The target is Peptidase C15 from Cyanophyceae: MPKTLLLTSFQTWMPHQRSNASDDLLLEIGQQNPSPSWHVLRQLPVDFELAPQKAIAHVTQLQPDVVVCCGMAESRSRLSVESRAITESEILHSTLDLQRLTAELNYTEISDDAGRFVCNALYYAMLKHLRSHQPQSHGLFVHVPILTDENRGAIVADFRVILQRLTA

The starting nanobody, numbered sequentially along its chain: QVQLVESGGGLVQAEGSLRLSCLVSGDDIDMYSLGWYRQAPGKQREFVARILLNGNILYADSVRGRFTISKDNSKKTLYLQMGSLQPEDTAVYYCRLIGYSTYWGQGTQVTVSS

The predicted pose of the binder on its target:
Amino acid sequence: MPKTLLLTSFQTWMPHQRSNASDDLLLEIGQQNPSPSWHVLRQLPVDFELAPQKAIAHVTQLQPDVVVCCGMAESRSRLSVESRAITESEILHSTLDLQRLTAELNYTEISDDAGRFVCNALYYAMLKHLRSHQPQSHGLFVHVPILTDENRGAIVADFRVILQRLTA
Amino acid sequence: QVQLVESGGGLVQAEGSLRLSCLVSGDDIDMYSLGWYRQAPGKQREFVARILLNGNILYADSVRGRFTISKDNSKKTLYLQMGSLQPEDTAVYYCRLIGYSTYWGQGTQVTVSS
């Protein structure tokens, strides 16, 4: 049985941004033969409280096997699959085998620093929620670089492989 | 150490106006969502207004059209302009920074007399 995925993206948060790369990526995925088991919750508000609240409400209702939260990383050049989320007092790790998930992907890396912004806050809140209320479900955070004409194909291809591996 | 100090509260007659300020020390405010909350006697603290990180502004229905939230990043100050005040607006008003860590001010009393 194919696993059910929930994919999330963020909206823009600075006036100079025409779009958010995480949302651009989900649009690309939706245009290229998406699996019917892939559900999307697009354009989460960039807010430390509203983003987790909205995402967790959706995860609670849908009960996906995996939730894949995506956010933009303007300073990175590859997809970053985040191994952990951090607060001042606690570190929560992904329960997925990230080495296996990202094996042989040339435009993807594993990161251990999701930052200290809304992306990390959403990831931490999601991992904590799943551990406490939906322990059969896995959470993942993927940082998405700015998509350019030069990298878009490779980034989308790597992300699709990740989703296919999570669905299998 | 991050500290938030509210000012501008006081006694005002109904239909009057007040401007609250919240001065932040110990950090810049540009990476926080910023908010005002209030607590009337015997009630739970309630949301009043918030500036999201993207600059979008949310208001509680009870204050929409009467209150205006704003900020000045260079002065590290959050503001609440309150107009058309009514006795039910009487409360202690708190500013709040919402980020990686969350901080509250000590509050400033607003009393609206009829």

All structures and effects on binding described here are a model's predictions, not measurements.

## Round 1: G99->E

G99, in the binder's CDR3, only grazed the target's F48. With G99->E, the design ranked far below the starting reference. The model could not place it reliably, perhaps because a side chain had little room there.

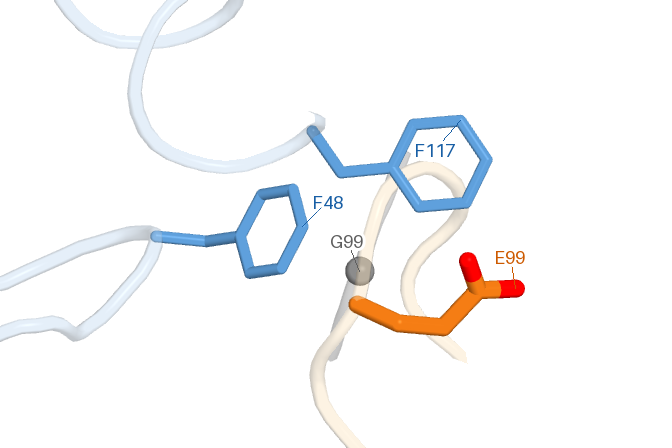
G99->E near target F48 and F117, with the old side chain gray, the new one orange and target residues blue. Only one of the repeated predictions is pictured each time, with dashes for its possible hydrogen bonds; the discussion ignores those that don't recur across predictions.

## Round 2: R96->L

R96->L replaced a CDR3 arginine that formed a salt bridge with the target's E49. The result was a much poorer predicted binder, with no dependable pose. Leucine cannot pair with a carboxylate, so the lost charge was the likely cause.

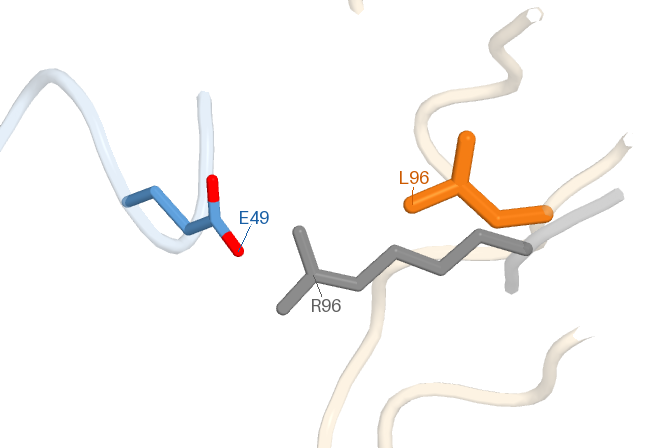
R96->L beside target E49.

## Round 3: G99->W

G99->W put the largest side chain where glycine had brushed the target's F48. It ranked far lower, and its placement was uncertain. Since glutamate and tryptophan differ so much chemically, space or backbone geometry seemed the likelier constraint.

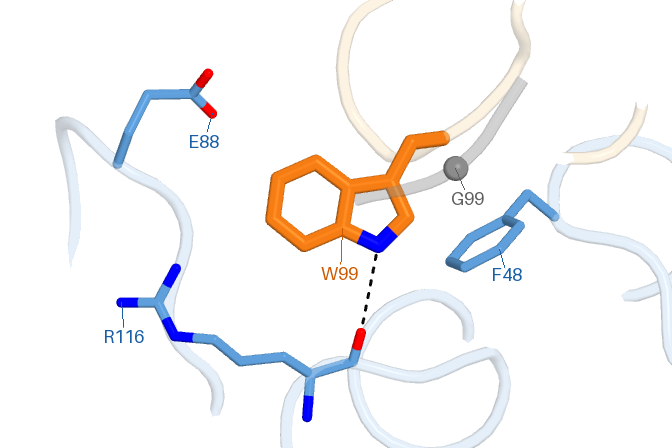
G99->W near target F48, E88 and R116.

## Round 4: L53->D and N54->Y

In CDR2, L53->D replaced a leucine resting against the target's V46, F48 and F117, while N54->Y replaced an asparagine that hydrogen-bonded to target Q11 and touched W13. The pair ranked far lower and gave no reliable complex. Burying aspartate in a hydrophobic patch is generally costly, but either mutation could have been responsible.

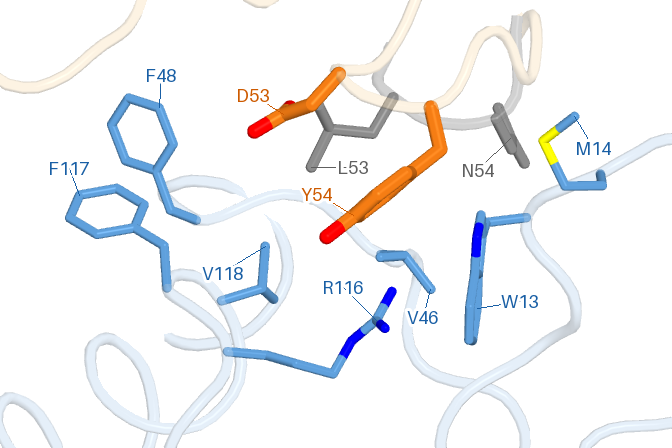
L53->D and N54->Y among target residues including W13, V46, F48 and F117.

## Round 5: I98->W

I98 of CDR3 lay against the target's E49. I98->W made a far poorer predicted binder that could not be docked with confidence. The indole may have crowded E49 and its salt bridges.

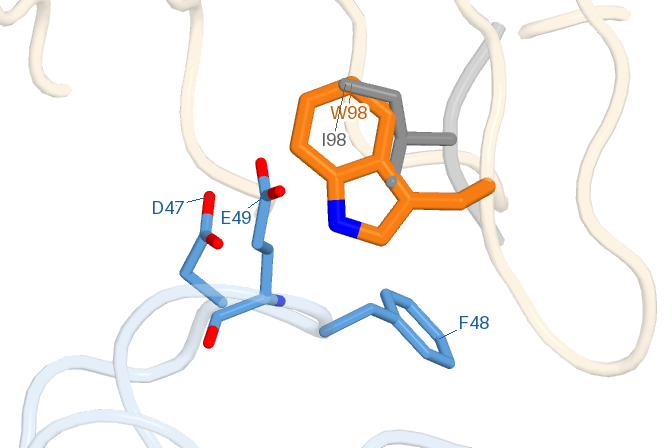
I98->W near target D47, F48 and E49.

## Round 6: S33->Y and I98->P

S33->Y changed the CDR1 serine that hydrogen-bonded to the target's D47, and I98->P changed the isoleucine against target E49. Together they ranked far lower, leaving the pose unresolved. Tyrosine might have been too long, or proline might have distorted CDR3; the round could not separate the two.

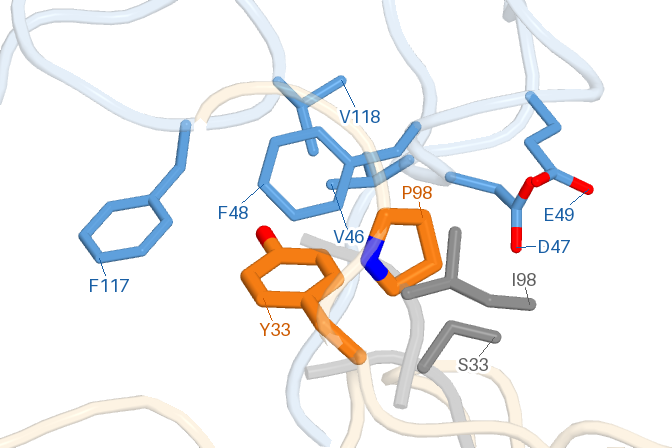
S33->Y and I98->P near target residues including D47 and E49.

## Round 7: N54->W

N54->W changed only the asparagine that met the target's Q11 and W13. Its rank fell far below the reference, with no trustworthy pose. A compact polar side chain probably suited this target loop better than a large ring, consistent with round 4.

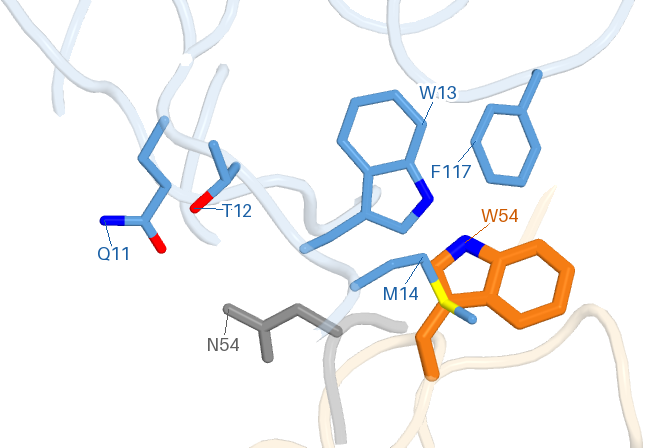
N54->W near target Q11, T12, W13, M14 and F117.

## Round 8: N54->Y and Y100->D

N54->Y, at the contact with target Q11 and W13, was now paired with Y100->D in CDR3. Y100 had lain against the target's T87, E88 and R116 and hydrogen-bonded to the E88 backbone. This was a much poorer predicted binder, without a settled placement. Aspartate gave up the ring and could have repelled E88, though N54->Y might have sufficed.

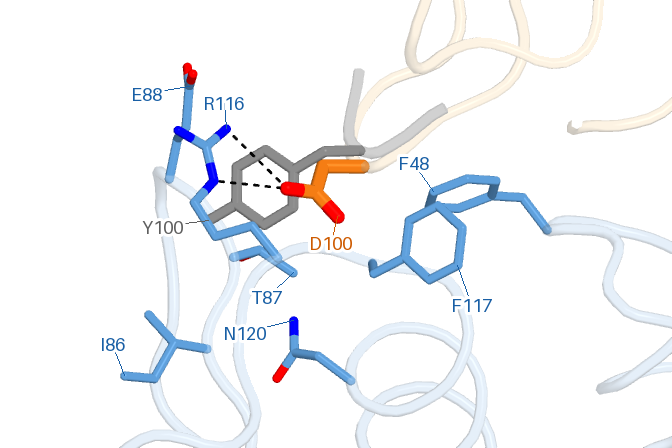
Y100->D near target residues including T87, E88 and R116.

## Round 9: Y100->W

Y100->W enlarged the ring that sat against the target's T87, E88 and R116. The design ranked higher and became the reference. W100 lost the hydrogen bond to the E88 backbone but kept those neighbors and reached target I86, while the binder's M31 gained contact with target W13. The broader packing apparently outweighed the lost bond.

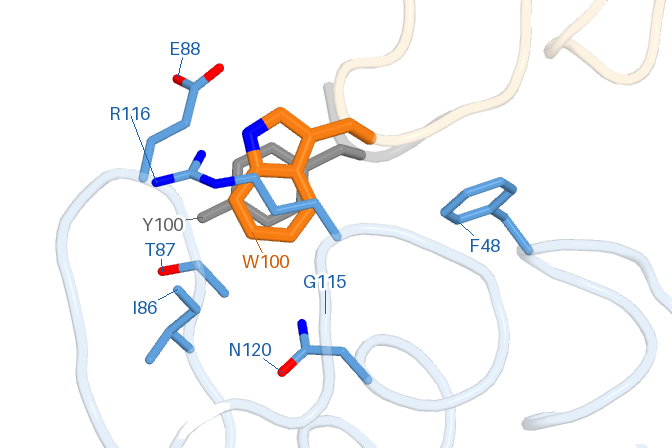
Y100->W near target residues including I86, T87, E88 and R116.

## Round 10: L52->H and W100->Y

L52->H altered a CDR2 leucine touching the target's D47, and W100->Y restored tyrosine at the patch formed by target I86, T87, E88 and R116. The variant ranked far lower and had no reliable pose. Since the starting design had docked with Y100, the polar, rigid histidine was the likelier cause of that loss.

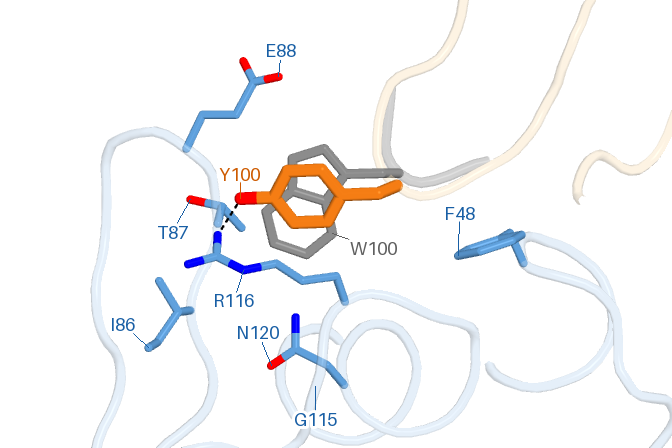
W100->Y near target residues including I86, T87, E88 and R116.

## Round 11: N56->S and R96->K

N56->S shortened a CDR2 residue that made marginal contact with the target's Q11, and R96->K exchanged the salt-bridge partner of target E49. This better predicted binder became the reference, carrying both mutations along with W100. K96 kept the salt bridge, S56 made no consistent contact, and the binder's L53 lost touch with target F48. The contacts did not explain the gain, and neither mutation could be credited alone. Alongside round 2, this suggested that position 96 needed a positive charge rather than arginine specifically.

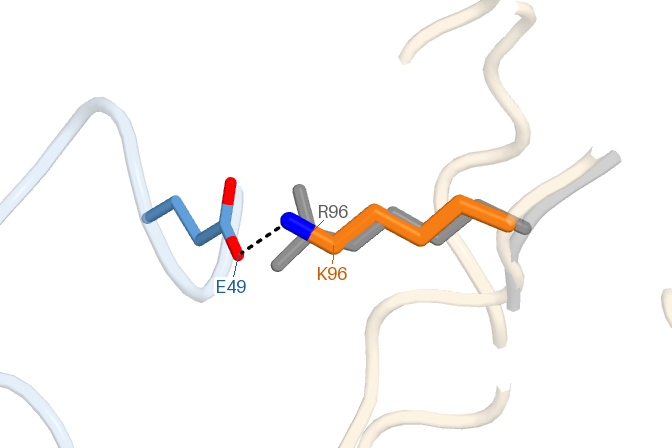
R96->K beside target E49.

## Round 12: R50->H

R50, in CDR2, formed salt bridges with the target's D47 and E49 and also touched target L50. R50->H ranked far lower, and the model found no convincing placement. Histidine is shorter and mostly neutral, so it probably could not bridge these acids.

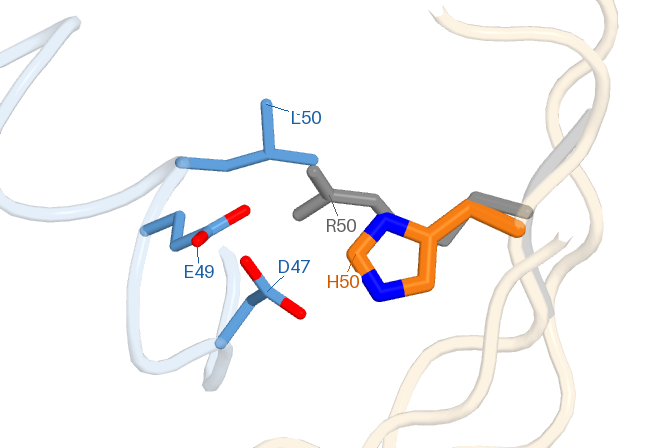
R50->H near target D47, E49 and L50.

## Round 13: G99->V

G99->V put a modest, branched side chain at the glycine skimming the target's F48. A far poorer predicted binder resulted, again without a secure pose. Even valine seemed too much for the available space or the loop's conformation.

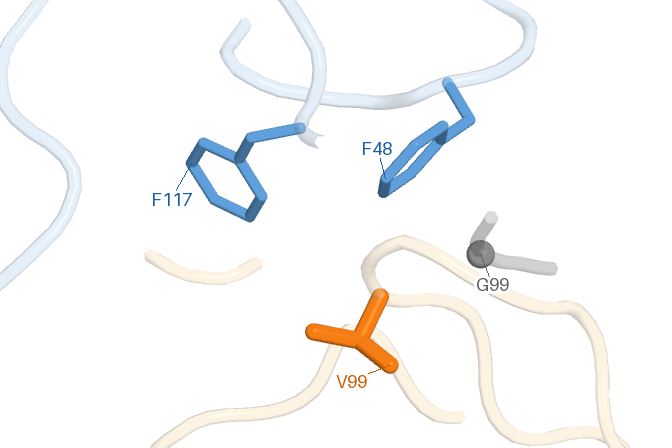
G99->V near target F48 and F117.

## Round 14: L53->I

L53->I moved the branch point of the CDR2 side chain resting on the target's V46 and F117. It ranked higher and was carried forward as the reference. I53 kept those contacts and added target W13, suggesting a closer fit to the hydrophobic patch at the same size.

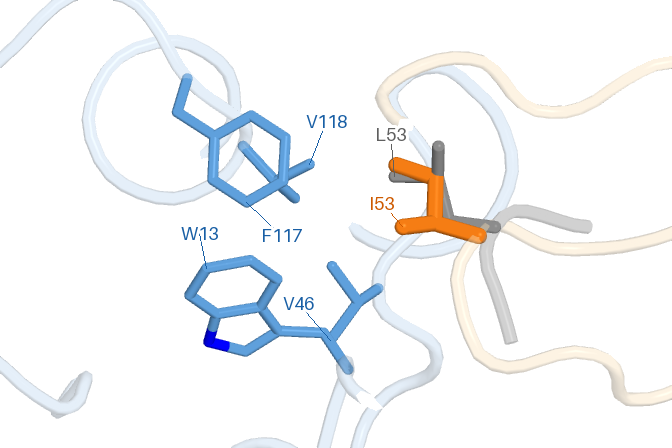
L53->I among target W13, V46, F117 and V118.

## Round 15: G99->F

G99->F introduced a phenyl ring where glycine had scarcely reached the target's F48. The design ranked far lower, although it retained a pose in which F99 lay against F48. The binder's W100 gained target F48, N120 and A121 but lost E88, and the binder's M31 lost target W13. The new contact apparently came at the price of displacing W100.

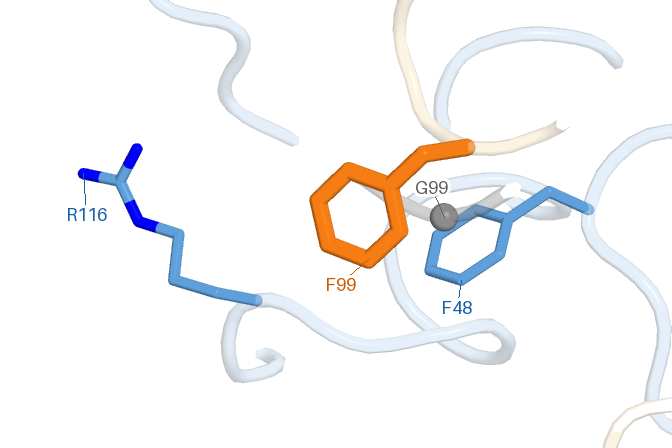
G99->F near target F48 and R116.

## Round 16: G99->S

G99->S added only a small polar group at the light contact with the target's F48. It was a poorer predicted binder, though by less than the other substitutions here. S99 still just grazed F48, yet the binder's W100 left target E88 and R116 for F48, A121 and Y124. Glycine therefore probably allowed a CDR3 conformation that seated W100 well.

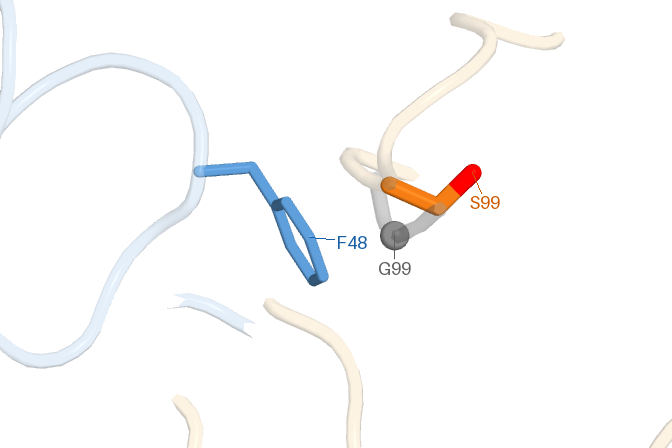
G99->S beside target F48.

## Round 17: R50->Y and G99->A

R50->Y replaced the arginine that paired with the target's D47 and E49 and touched L50, while G99->A added a methyl group near target F48. The combination ranked far lower, with no dependable pose. Losing the charge or losing the glycine could each have explained this, given the earlier rounds.

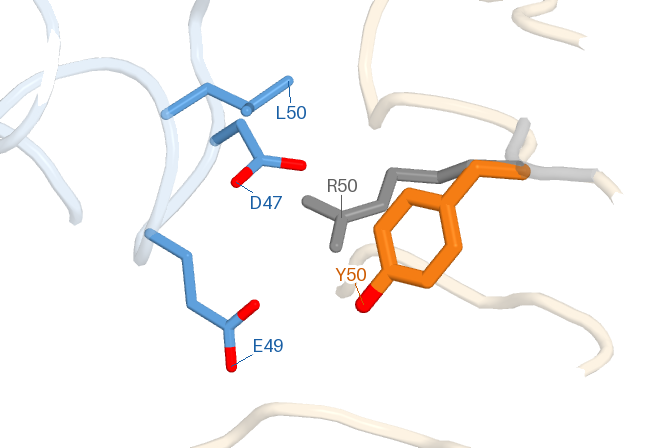
R50->Y near target D47, E49 and L50, with the variant laid onto the earlier design's pose.

## The final design

The best design came from round 14 and carried L53->I, N56->S, R96->K and Y100->W. It ranked far higher than the start, with a confidently predicted interface.

Its sequence: QVQLVESGGGLVQAEGSLRLSCLVSGDDIDMYSLGWYRQAPGKQREFVARILINGSILYADSVRGRFTISKDNSKKTLYLQMGSLQPEDTAVYYCKLIGWSTYWGQGTQVTVSS

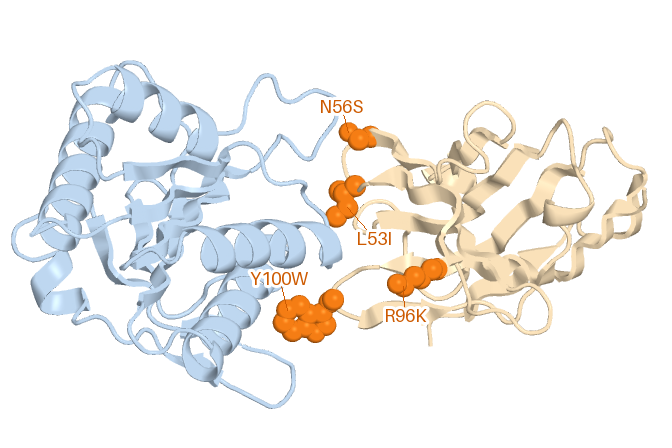
The final complex, with the target pale blue, the binder pale orange and the side chains that differ from the start as orange spheres.

## What this target wants

The predictions favored positive charge facing the target's D47 and E49: arginine at binder position 50, and lysine or arginine at 96. The binder's S33 added a hydrogen bond to D47, with L52 and I98 lying against the two acids, although S33 and L52 were only changed alongside other mutations.

Around that charged center, they favored fitted hydrophobic side chains: isoleucine at 53 against target W13, V46 and F117, and tryptophan at 100 against target I86, T87, E88 and R116. The binder's M31, never varied, also covered W13 and F117. Position 54 seemed to need a compact polar residue, with asparagine hydrogen-bonding to target Q11 and the T12 backbone.

The predictions argued against removing the charge at binder positions 50 or 96, placing large rings at 54 or 98, and replacing G99, which made almost no contact itself but appeared to position W100.